# Nanobody substitutions against MtbC1

Our target was the methanogenic corrinoid protein MtbC1 from Paucidesulfovibrio.

Target sequence: MEGSAVRMSEASFTDIRLEGLAETYFQLLMAGERLRASERILRAVHDDGMSVRDVYLNVFQPVLYEVGRLWQANVISVATEHYCTAATQLIMSQLFPNIASAPKIGKSMVGCCVGGELHELGMRMVCDFFEMEGWHTYYLGANSPDQAVVEALEQREAVLLGISVSLTSNVHLVRRLVRCVRDSQVGASVQVMVGGLPFLLNPGLVEQVGADASARNAEEAVAAAYRLLESPK

Starting nanobody, numbered sequentially along the chain: QVQLQESGGGLVQAGGSLRLSCAASGNIISQGAMGWYRQAPGKEREFVAAIIISGGADYADSVKGRFTISRDNAKNTVYLQMNSLKPEDTAVYYCASYANGYWGQGTQVTVSS

Predicted structure:
Amino acid sequence: MEGSAVRMSEASFTDIRLEGLAETYFQLLMAGERLRASERILRAVHDDGMSVRDVYLNVFQPVLYEVGRLWQANVISVATEHYCTAATQLIMSQLFPNIASAPKIGKSMVGCCVGGELHELGMRMVCDFFEMEGWHTYYLGANSPDQAVVEALEQREAVLLGISVSLTSNVHLVRRLVRCVRDSQVGASVQVMVGGLPFLLNPGLVEQVGADASARNAEEAVAAAYRLLESPK
Amino acid sequence: QVQLQESGGGLVQAGGSLRLSCAASGNIISQGAMGWYRQAPGKEREFVAAIIISGGADYADSVKGRFTISRDNAKNTVYLQMNSLKPEDTAVYYCASYANGYWGQGTQVTVSS
Repeated sequence: MEGSAVRMSEASFTDIRLEGLAETYFQLLMAGERLRASERILRAVHDDGMSVRDVYLNVFQPVLYEVGRLWQANVISVATEHYCTAATQLIMSQLFPNIASAPKIGKSMVGCCVGGELHELGMRMVCDFFEMEGWHTYYLGANSPDQAVVEALEQREAVLLGISVSLTSNVHLVRRLVRCVRDSQVGASVQVMVGGLPFLLNPGLVEQVGADASARNAEEAVAAAYRLLESPK
Repeated sequence: QVQLQESGGGLVQAGGSLRLSCAASGNIISQGAMGWYRQAPGKEREFVAAIIISGGADYADSVKGRFTISRDNAKNTVYLQMNSLKPEDTAVYYCASYANGYWGQGTQVTVSS
């Protein structure tokens, strides 16, 4: 009880600071103020000591989910949604030196999305969480041909492929990509992890697409990768 | 020179609990993910649990809900809390560092029926 109460108070104070930053970031993006949004985020990390992880989870993700909701509700245009997503991607790139400082563990992964959906940024964030944990990552974006994904796995000697999908109607694209990987010469050595709403709603799809595991979020993805890879030697 | 050293193993009755510790030299614990593995006689070493830098953890299905991995960076130590122990948990338990590829010497856990 005492420990929980103390921790709850500390978390609530931190949450208030992050909620305030999220609101400011949202307002700056809605006003088209990309430079000011970038400056505010960089100050939060460099001057105020906020971790990049906290910014990703408590500012970028909630703001972009709200932007997506407003777009679906026809409150904002697709152009505004794209602007917010592109601005956030730029700022994530500006934060990459802070991410890449972790000691490297000699493992590589490839990340991609199928279906060309809004969730492209989510897989980029997953890759950045892997980088924070010492992995080398190769994010291929959405709409990469299946064979190009296989070639990247080979060239980078990756041990893990992360695949994201948002819509159940696009799950067949995941299945096709996994089949392509399994039929290639890297198929026996690459673990495949899938994510996205269809797998949350129907976990049985993980086996159906031929994947080795699924994850609900970036932290789960990184932790599960170590279970899938077995041994550090 | 020992980089990782396990302790806390021993003999325990089924249903009991043990807490394993893995003490590290330097700052090995904070450099990357850490894991626990086990090897029963005549069997291959198998994954038990891993904890990543951010504190997330994953477990083998056979121990999920019963075992908890944790890390104390200030003490440079990783723990494995093992509850509801079963005879099939009997094994030598090893701590491992993913960043460095280091393994400890192992600590014996024996669960009697």

Every structure and binding change here is a computer prediction, not an experimental observation.

## A57W

Let's begin with A57W, which ranked far lower than the starting nanobody, our first parent sequence. This CDR2 alanine had only grazed target A223, and with tryptophan there was no reliable pose. Perhaps the large ring could not fit.

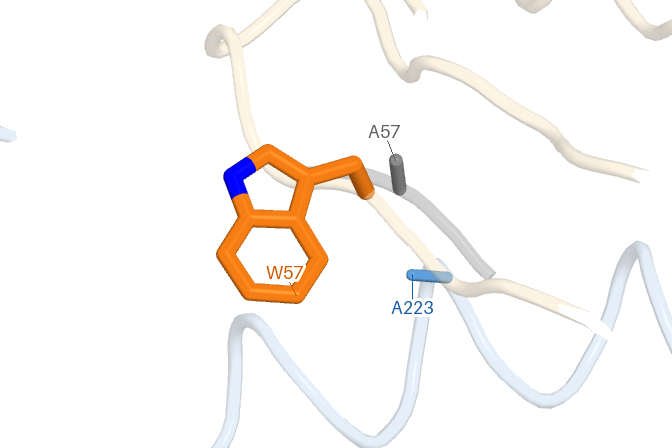
A57W beside target A223, with the old side chain gray, the new one orange and target residues blue. Each close-up shows one of several predicted models, with close polar atoms joined by dashes; only those that persist from model to model count as bonds in the text.

## Y59T+Y98K

The calculation strongly disfavored Y59T+Y98K. In the parent sequence, CDR2's Y59 had brushed target R227, while CDR3's Y98 rested against target Y226 and P232. The new complex could not be modelled confidently. Lysine may be a poor replacement for a ring nestled against other rings, though either substitution could have been responsible.

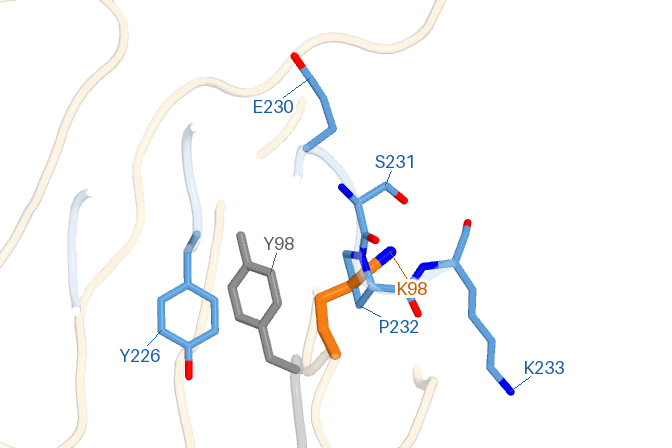
Y98K laid onto the earlier pose, near target Y226, E230, S231, P232 and K233.

## I53N+Y98S

I53N+Y98S also ranked far worse, and gave no dependable pose. I53, in CDR2, had leaned on target E133 and hydrogen-bonded to it through the backbone, while Y98 had lain against target Y226 and P232. Both substitutions removed nonpolar surface, so we could not single one out.

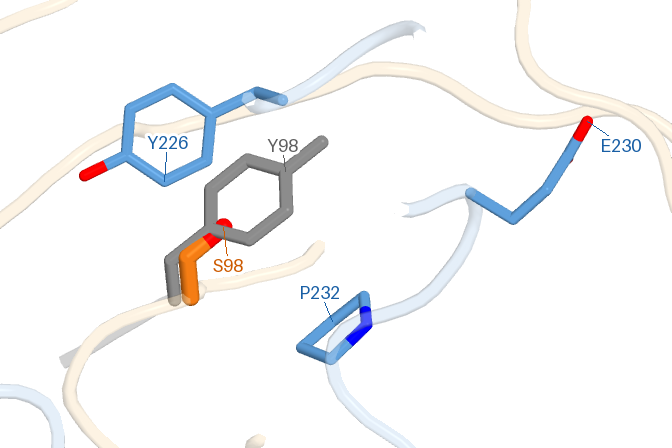
Y98S laid onto the earlier pose, near target Y226, E230 and P232.

## I53N

With I53N alone, predicted binding was much weaker, again without a trustworthy pose. This substitution was therefore enough to do the damage. Asparagine can offer the same backbone hydrogen bond to target E133, which suggests that isoleucine's side chain mattered, through packing or by shaping the loop.

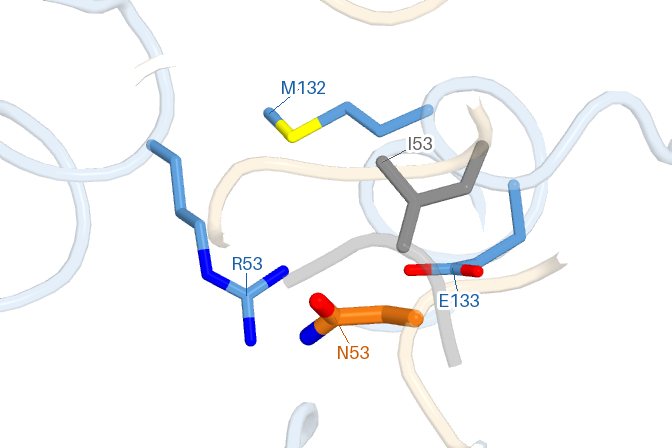
I53N beside target R53, M132 and E133.

## I52T+Y98F

I52T+Y98F ranked higher and became the parent sequence. In CDR2, the smaller, polar threonine kept isoleucine's contacts with target E133, V222, A223 and Y226 but let go of E219, as did the hydrogen bond from binder S54. Phenylalanine sat against target Y226 and P232 just as tyrosine had. These contacts did not explain the gain or tell us which substitution supplied it.

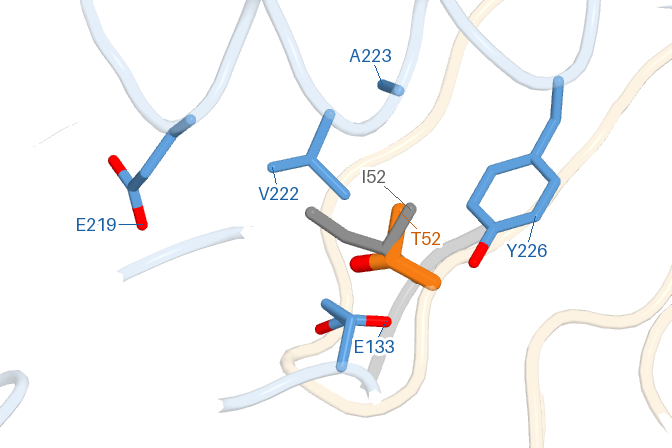
I52T among target E133, E219, V222, A223 and Y226.

## A50L

A50L ranked far below its parent sequence. The CDR2 alanine had made only glancing contact with target Y226, and leucine left the nanobody without a credible placement. A light contact need not mean spare room, and a branched side chain probably crowded this spot.

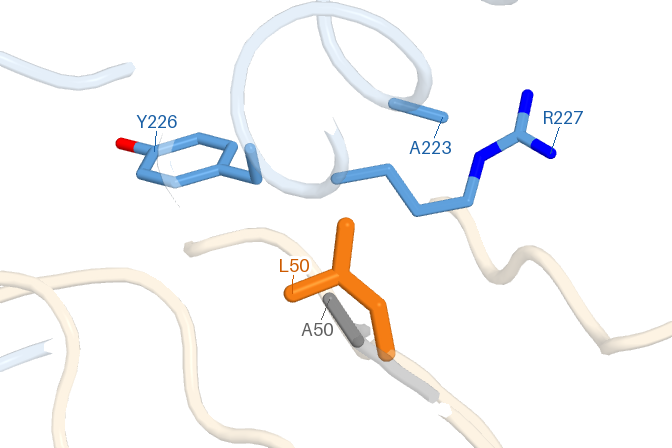
A50L near target A223, Y226 and R227.

## F98Y

Restoring tyrosine with F98Y ranked worse. Both rings packed against target Y226 and P232, but now we had an isolated comparison: alongside binder T52, phenylalanine was preferred. One possible reason is that tyrosine's hydroxyl gave up water without finding a hydrogen-bonding partner.

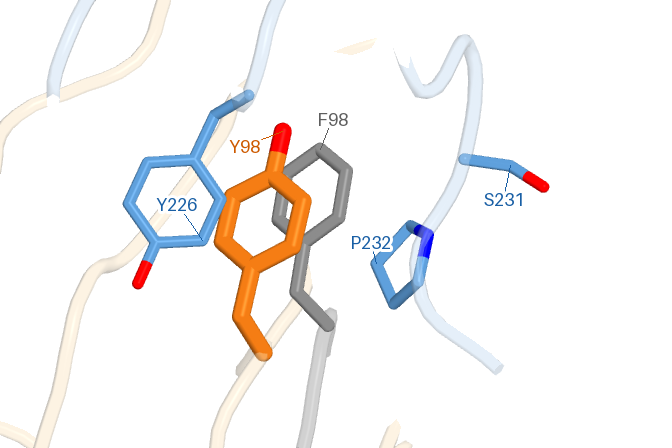
F98Y beside target Y226, S231 and P232.

## D58L+F98Y

Predicted binding was far weaker for D58L+F98Y. D58, in CDR2, had lain against target A223, A224 and R227, forming a salt bridge with the arginine, and F98 had met target Y226 and P232. No convincing pose remained. Since F98Y alone had retained one, the likely added cost was leucine's inability to pair with a positive charge.

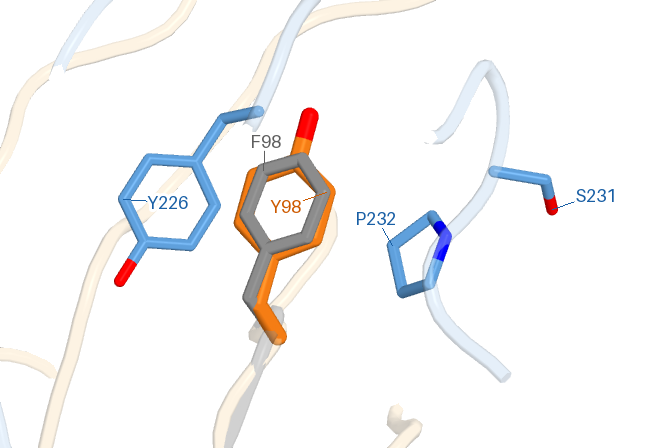
F98Y laid onto the earlier pose, near target Y226, S231 and P232.

## S54G

The calculation favored S54G, which joined T52 and F98 in the parent sequence. The CDR2 serine had touched target R53 and hydrogen-bonded to target E133 through both side chain and backbone. Glycine kept only the backbone bond. So why the gain? The contacts do not say, but glycine reaches backbone angles that other residues find costly, and may have relaxed the loop.

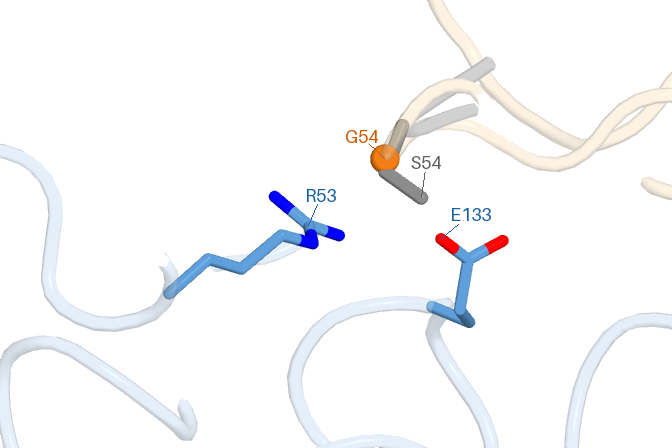
S54G beside target R53 and E133.

## A50F+I53K

A50F+I53K ranked much lower, with no reliable pose. It put a bulky ring where alanine had skimmed target Y226, and a lysine where isoleucine had packed and bonded against target E133. Both positions had already proved sensitive, so either substitution might account for the result.

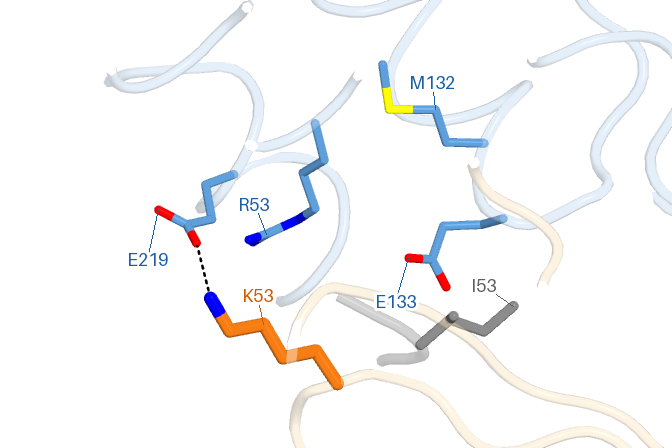
I53K near target R53, M132, E133 and E219.

## I53H+G101H

I53H+G101H was disfavored by the calculation. H53 preserved the backbone hydrogen bond to target E133 but lost isoleucine's packing there. In CDR3, G101 had grazed target P232 and K233, whereas H101 grazed target I105, and binder A99 lost its packing against that residue. Looser packing in either loop could have been the cost.

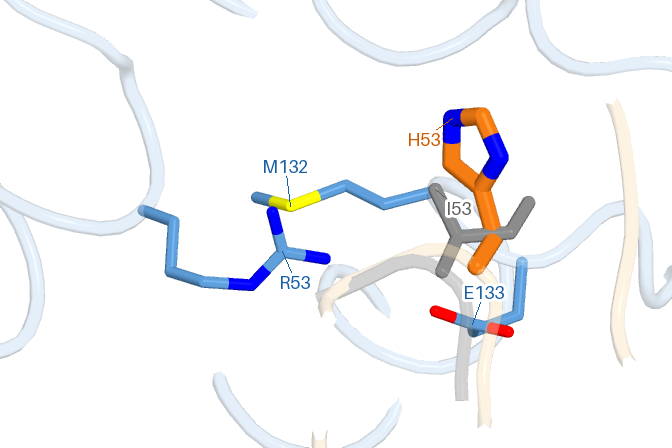
I53H beside target R53, M132 and E133.

## D58Y

For D58Y, predicted binding was much weaker, and the complex could not be placed with confidence. Aspartate had fitted against target A223 and A224 while pairing with R227. Tyrosine is larger and, like leucine, uncharged, which strengthened the case for a compact acid here.

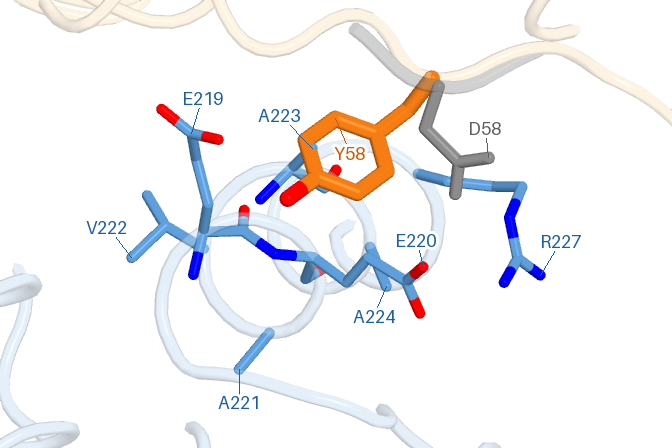
D58Y laid onto the earlier pose, near target E219, E220, A221, V222, A223, A224 and R227.

## I53P

I53P ranked far worse. Proline has no backbone NH to donate, and it exchanged isoleucine's hydrogen bond and packing at target E133 for contact with target R53. Binder G54 lost its bond to E133 too, and binder T52 left target E133 and Y226 while gaining E219. A new backbone bond from binder A33 to E133 apparently could not compensate for the disturbed loop.

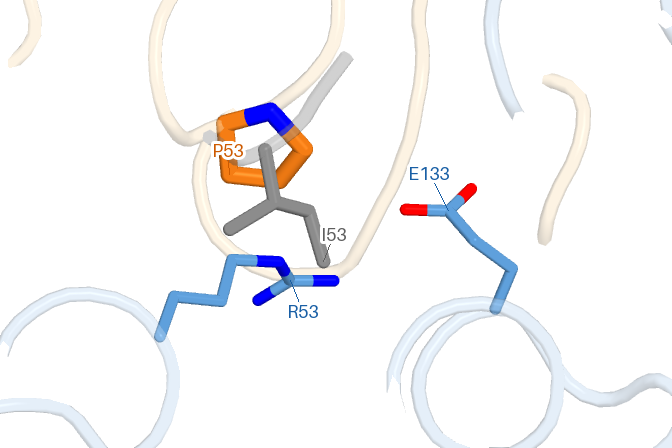
I53P near target R53 and E133, with the old binder laid onto the new pose.

## A50M+G56I

Next came A50M+G56I, which ranked lower. Alanine had scarcely reached target Y226, whereas methionine packed against A223, Y226 and R227. Also in CDR2, I56 pressed on target E219, which glycine had only brushed along with A223.

The pose shifted. Binder I29 reached target P103, and binder Y37 and T52 gained hydrogen bonds to target E230 and E133, respectively. However, Y37 lost target P232, and binder T52 and D58 both lost target A223. The added bulk seems to have been accommodated at the expense of the existing fit.

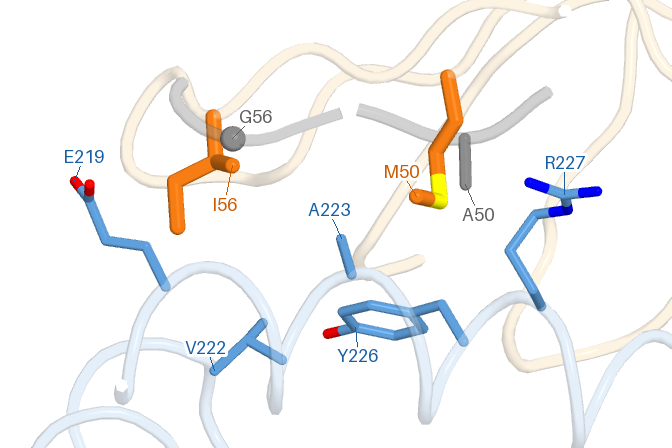
A50M+G56I near target E219, V222, A223, Y226 and R227.

## I53R+A99S

I53R+A99S ranked below the parent sequence. The new arginine kept the backbone bond to target E133 and added a hydrogen bond to the backbone of target M132, while binder G54 gained a backbone bond to the target's own R53. Yet binder positions 52 and 53 both stopped packing on E133, and in CDR3, serine only skimmed target I105, where alanine had sat snugly. The extra hydrogen bonds may not have repaid that lost packing.

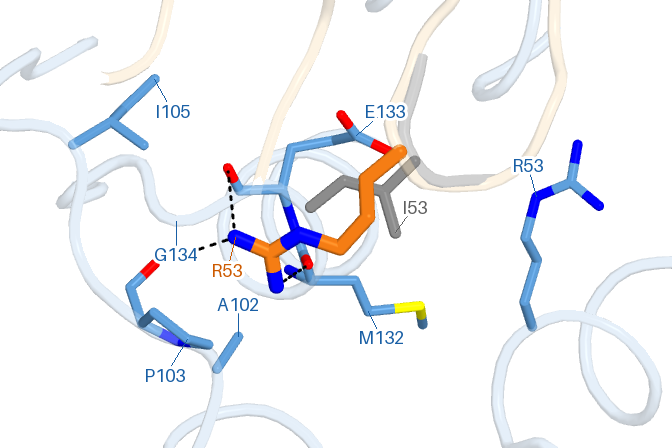
I53R near target R53, A102, P103, I105, M132, E133 and G134.

## Q31E+G54S

Predicted binding was weaker with Q31E+G54S. In CDR1, glutamate met target P103, where the parent sequence's glutamine had no consistent contact. Serine regained contact with target R53 and kept the backbone bond to target E133. The result agreed with the earlier preference for glycine, although the glutamate's own effect could not be separated.

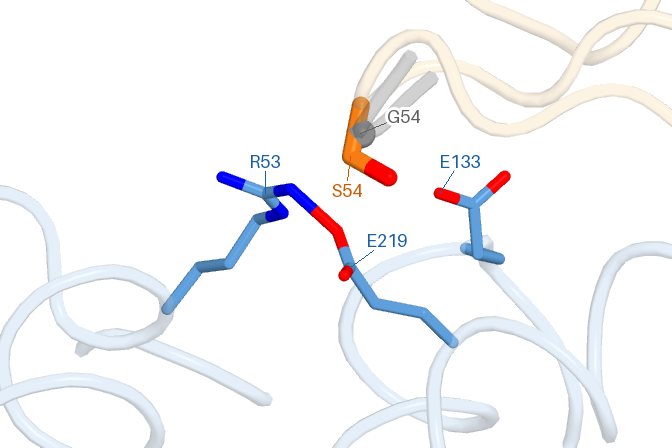
G54S beside target R53, E133 and E219.

## A33W+G54Q

The calculation heavily disfavored A33W+G54Q, which yielded no dependable pose. A33, in CDR1, had rested against target Y226, and G54 had bonded to target E133 through its backbone. Tryptophan may have crowded the tyrosine, glutamine may have strained the loop, or both.

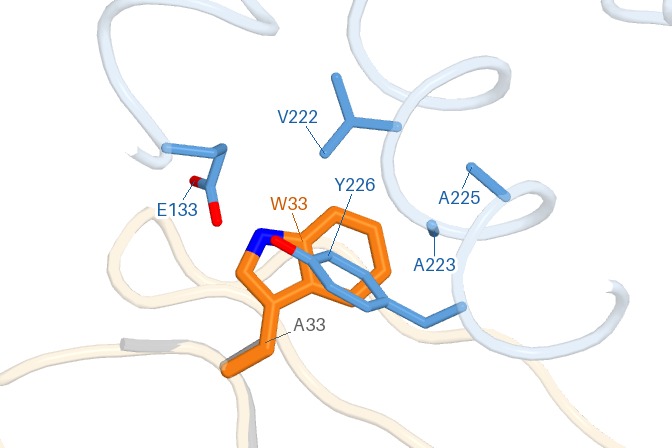
A33W laid onto the earlier pose, near target E133, V222, A223, A225 and Y226.

## What the predictions favor

The best design carried I52T+S54G+Y98F. It ranked far better than the starting nanobody and had a confidently modelled interface.

Final sequence: QVQLQESGGGLVQAGGSLRLSCAASGNIISQGAMGWYRQAPGKEREFVAAITIGGGADYADSVKGRFTISRDNAKNTVYLQMNSLKPEDTAVYYCASFANGYWGQGTQVTVSS

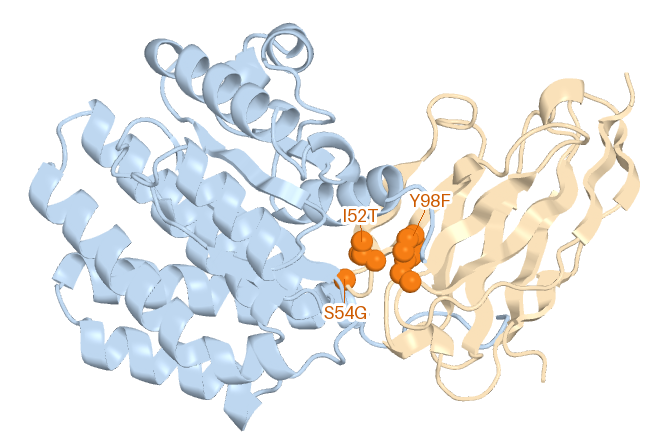
The final complex, with the target pale blue, the binder pale orange and side chains that differ from the start as orange spheres.

So what does this target want? Around target E133, the predictions favored binder I53 for packing and G54 beside it, both hydrogen-bonding through the backbone. Along the target helix from V222 to R227, they favored a compact CDR2, with D58 supplying the salt bridge to R227. T52 fitted there too, though its benefit was never isolated.

At binder position 98, phenylalanine was preferred to tyrosine, finishing against target Y226, L229 and P232. Framework residues Y37 and W103 joined CDR3's A96 around target P232, framework F47 met target R227, and binder A99 met target I105. Of these supporting residues, only A99 was varied, and never alone.

The predictions argue against replacing binder I53 with polar residues or proline, removing the acid at 58, or enlarging the alanines at 50 and 57. Bulk at 33 and 56 is also suspect, though tested only in pairs. Here, the calculation favored trimming side chains while preserving the main packing, the backbone bonds and the salt bridge.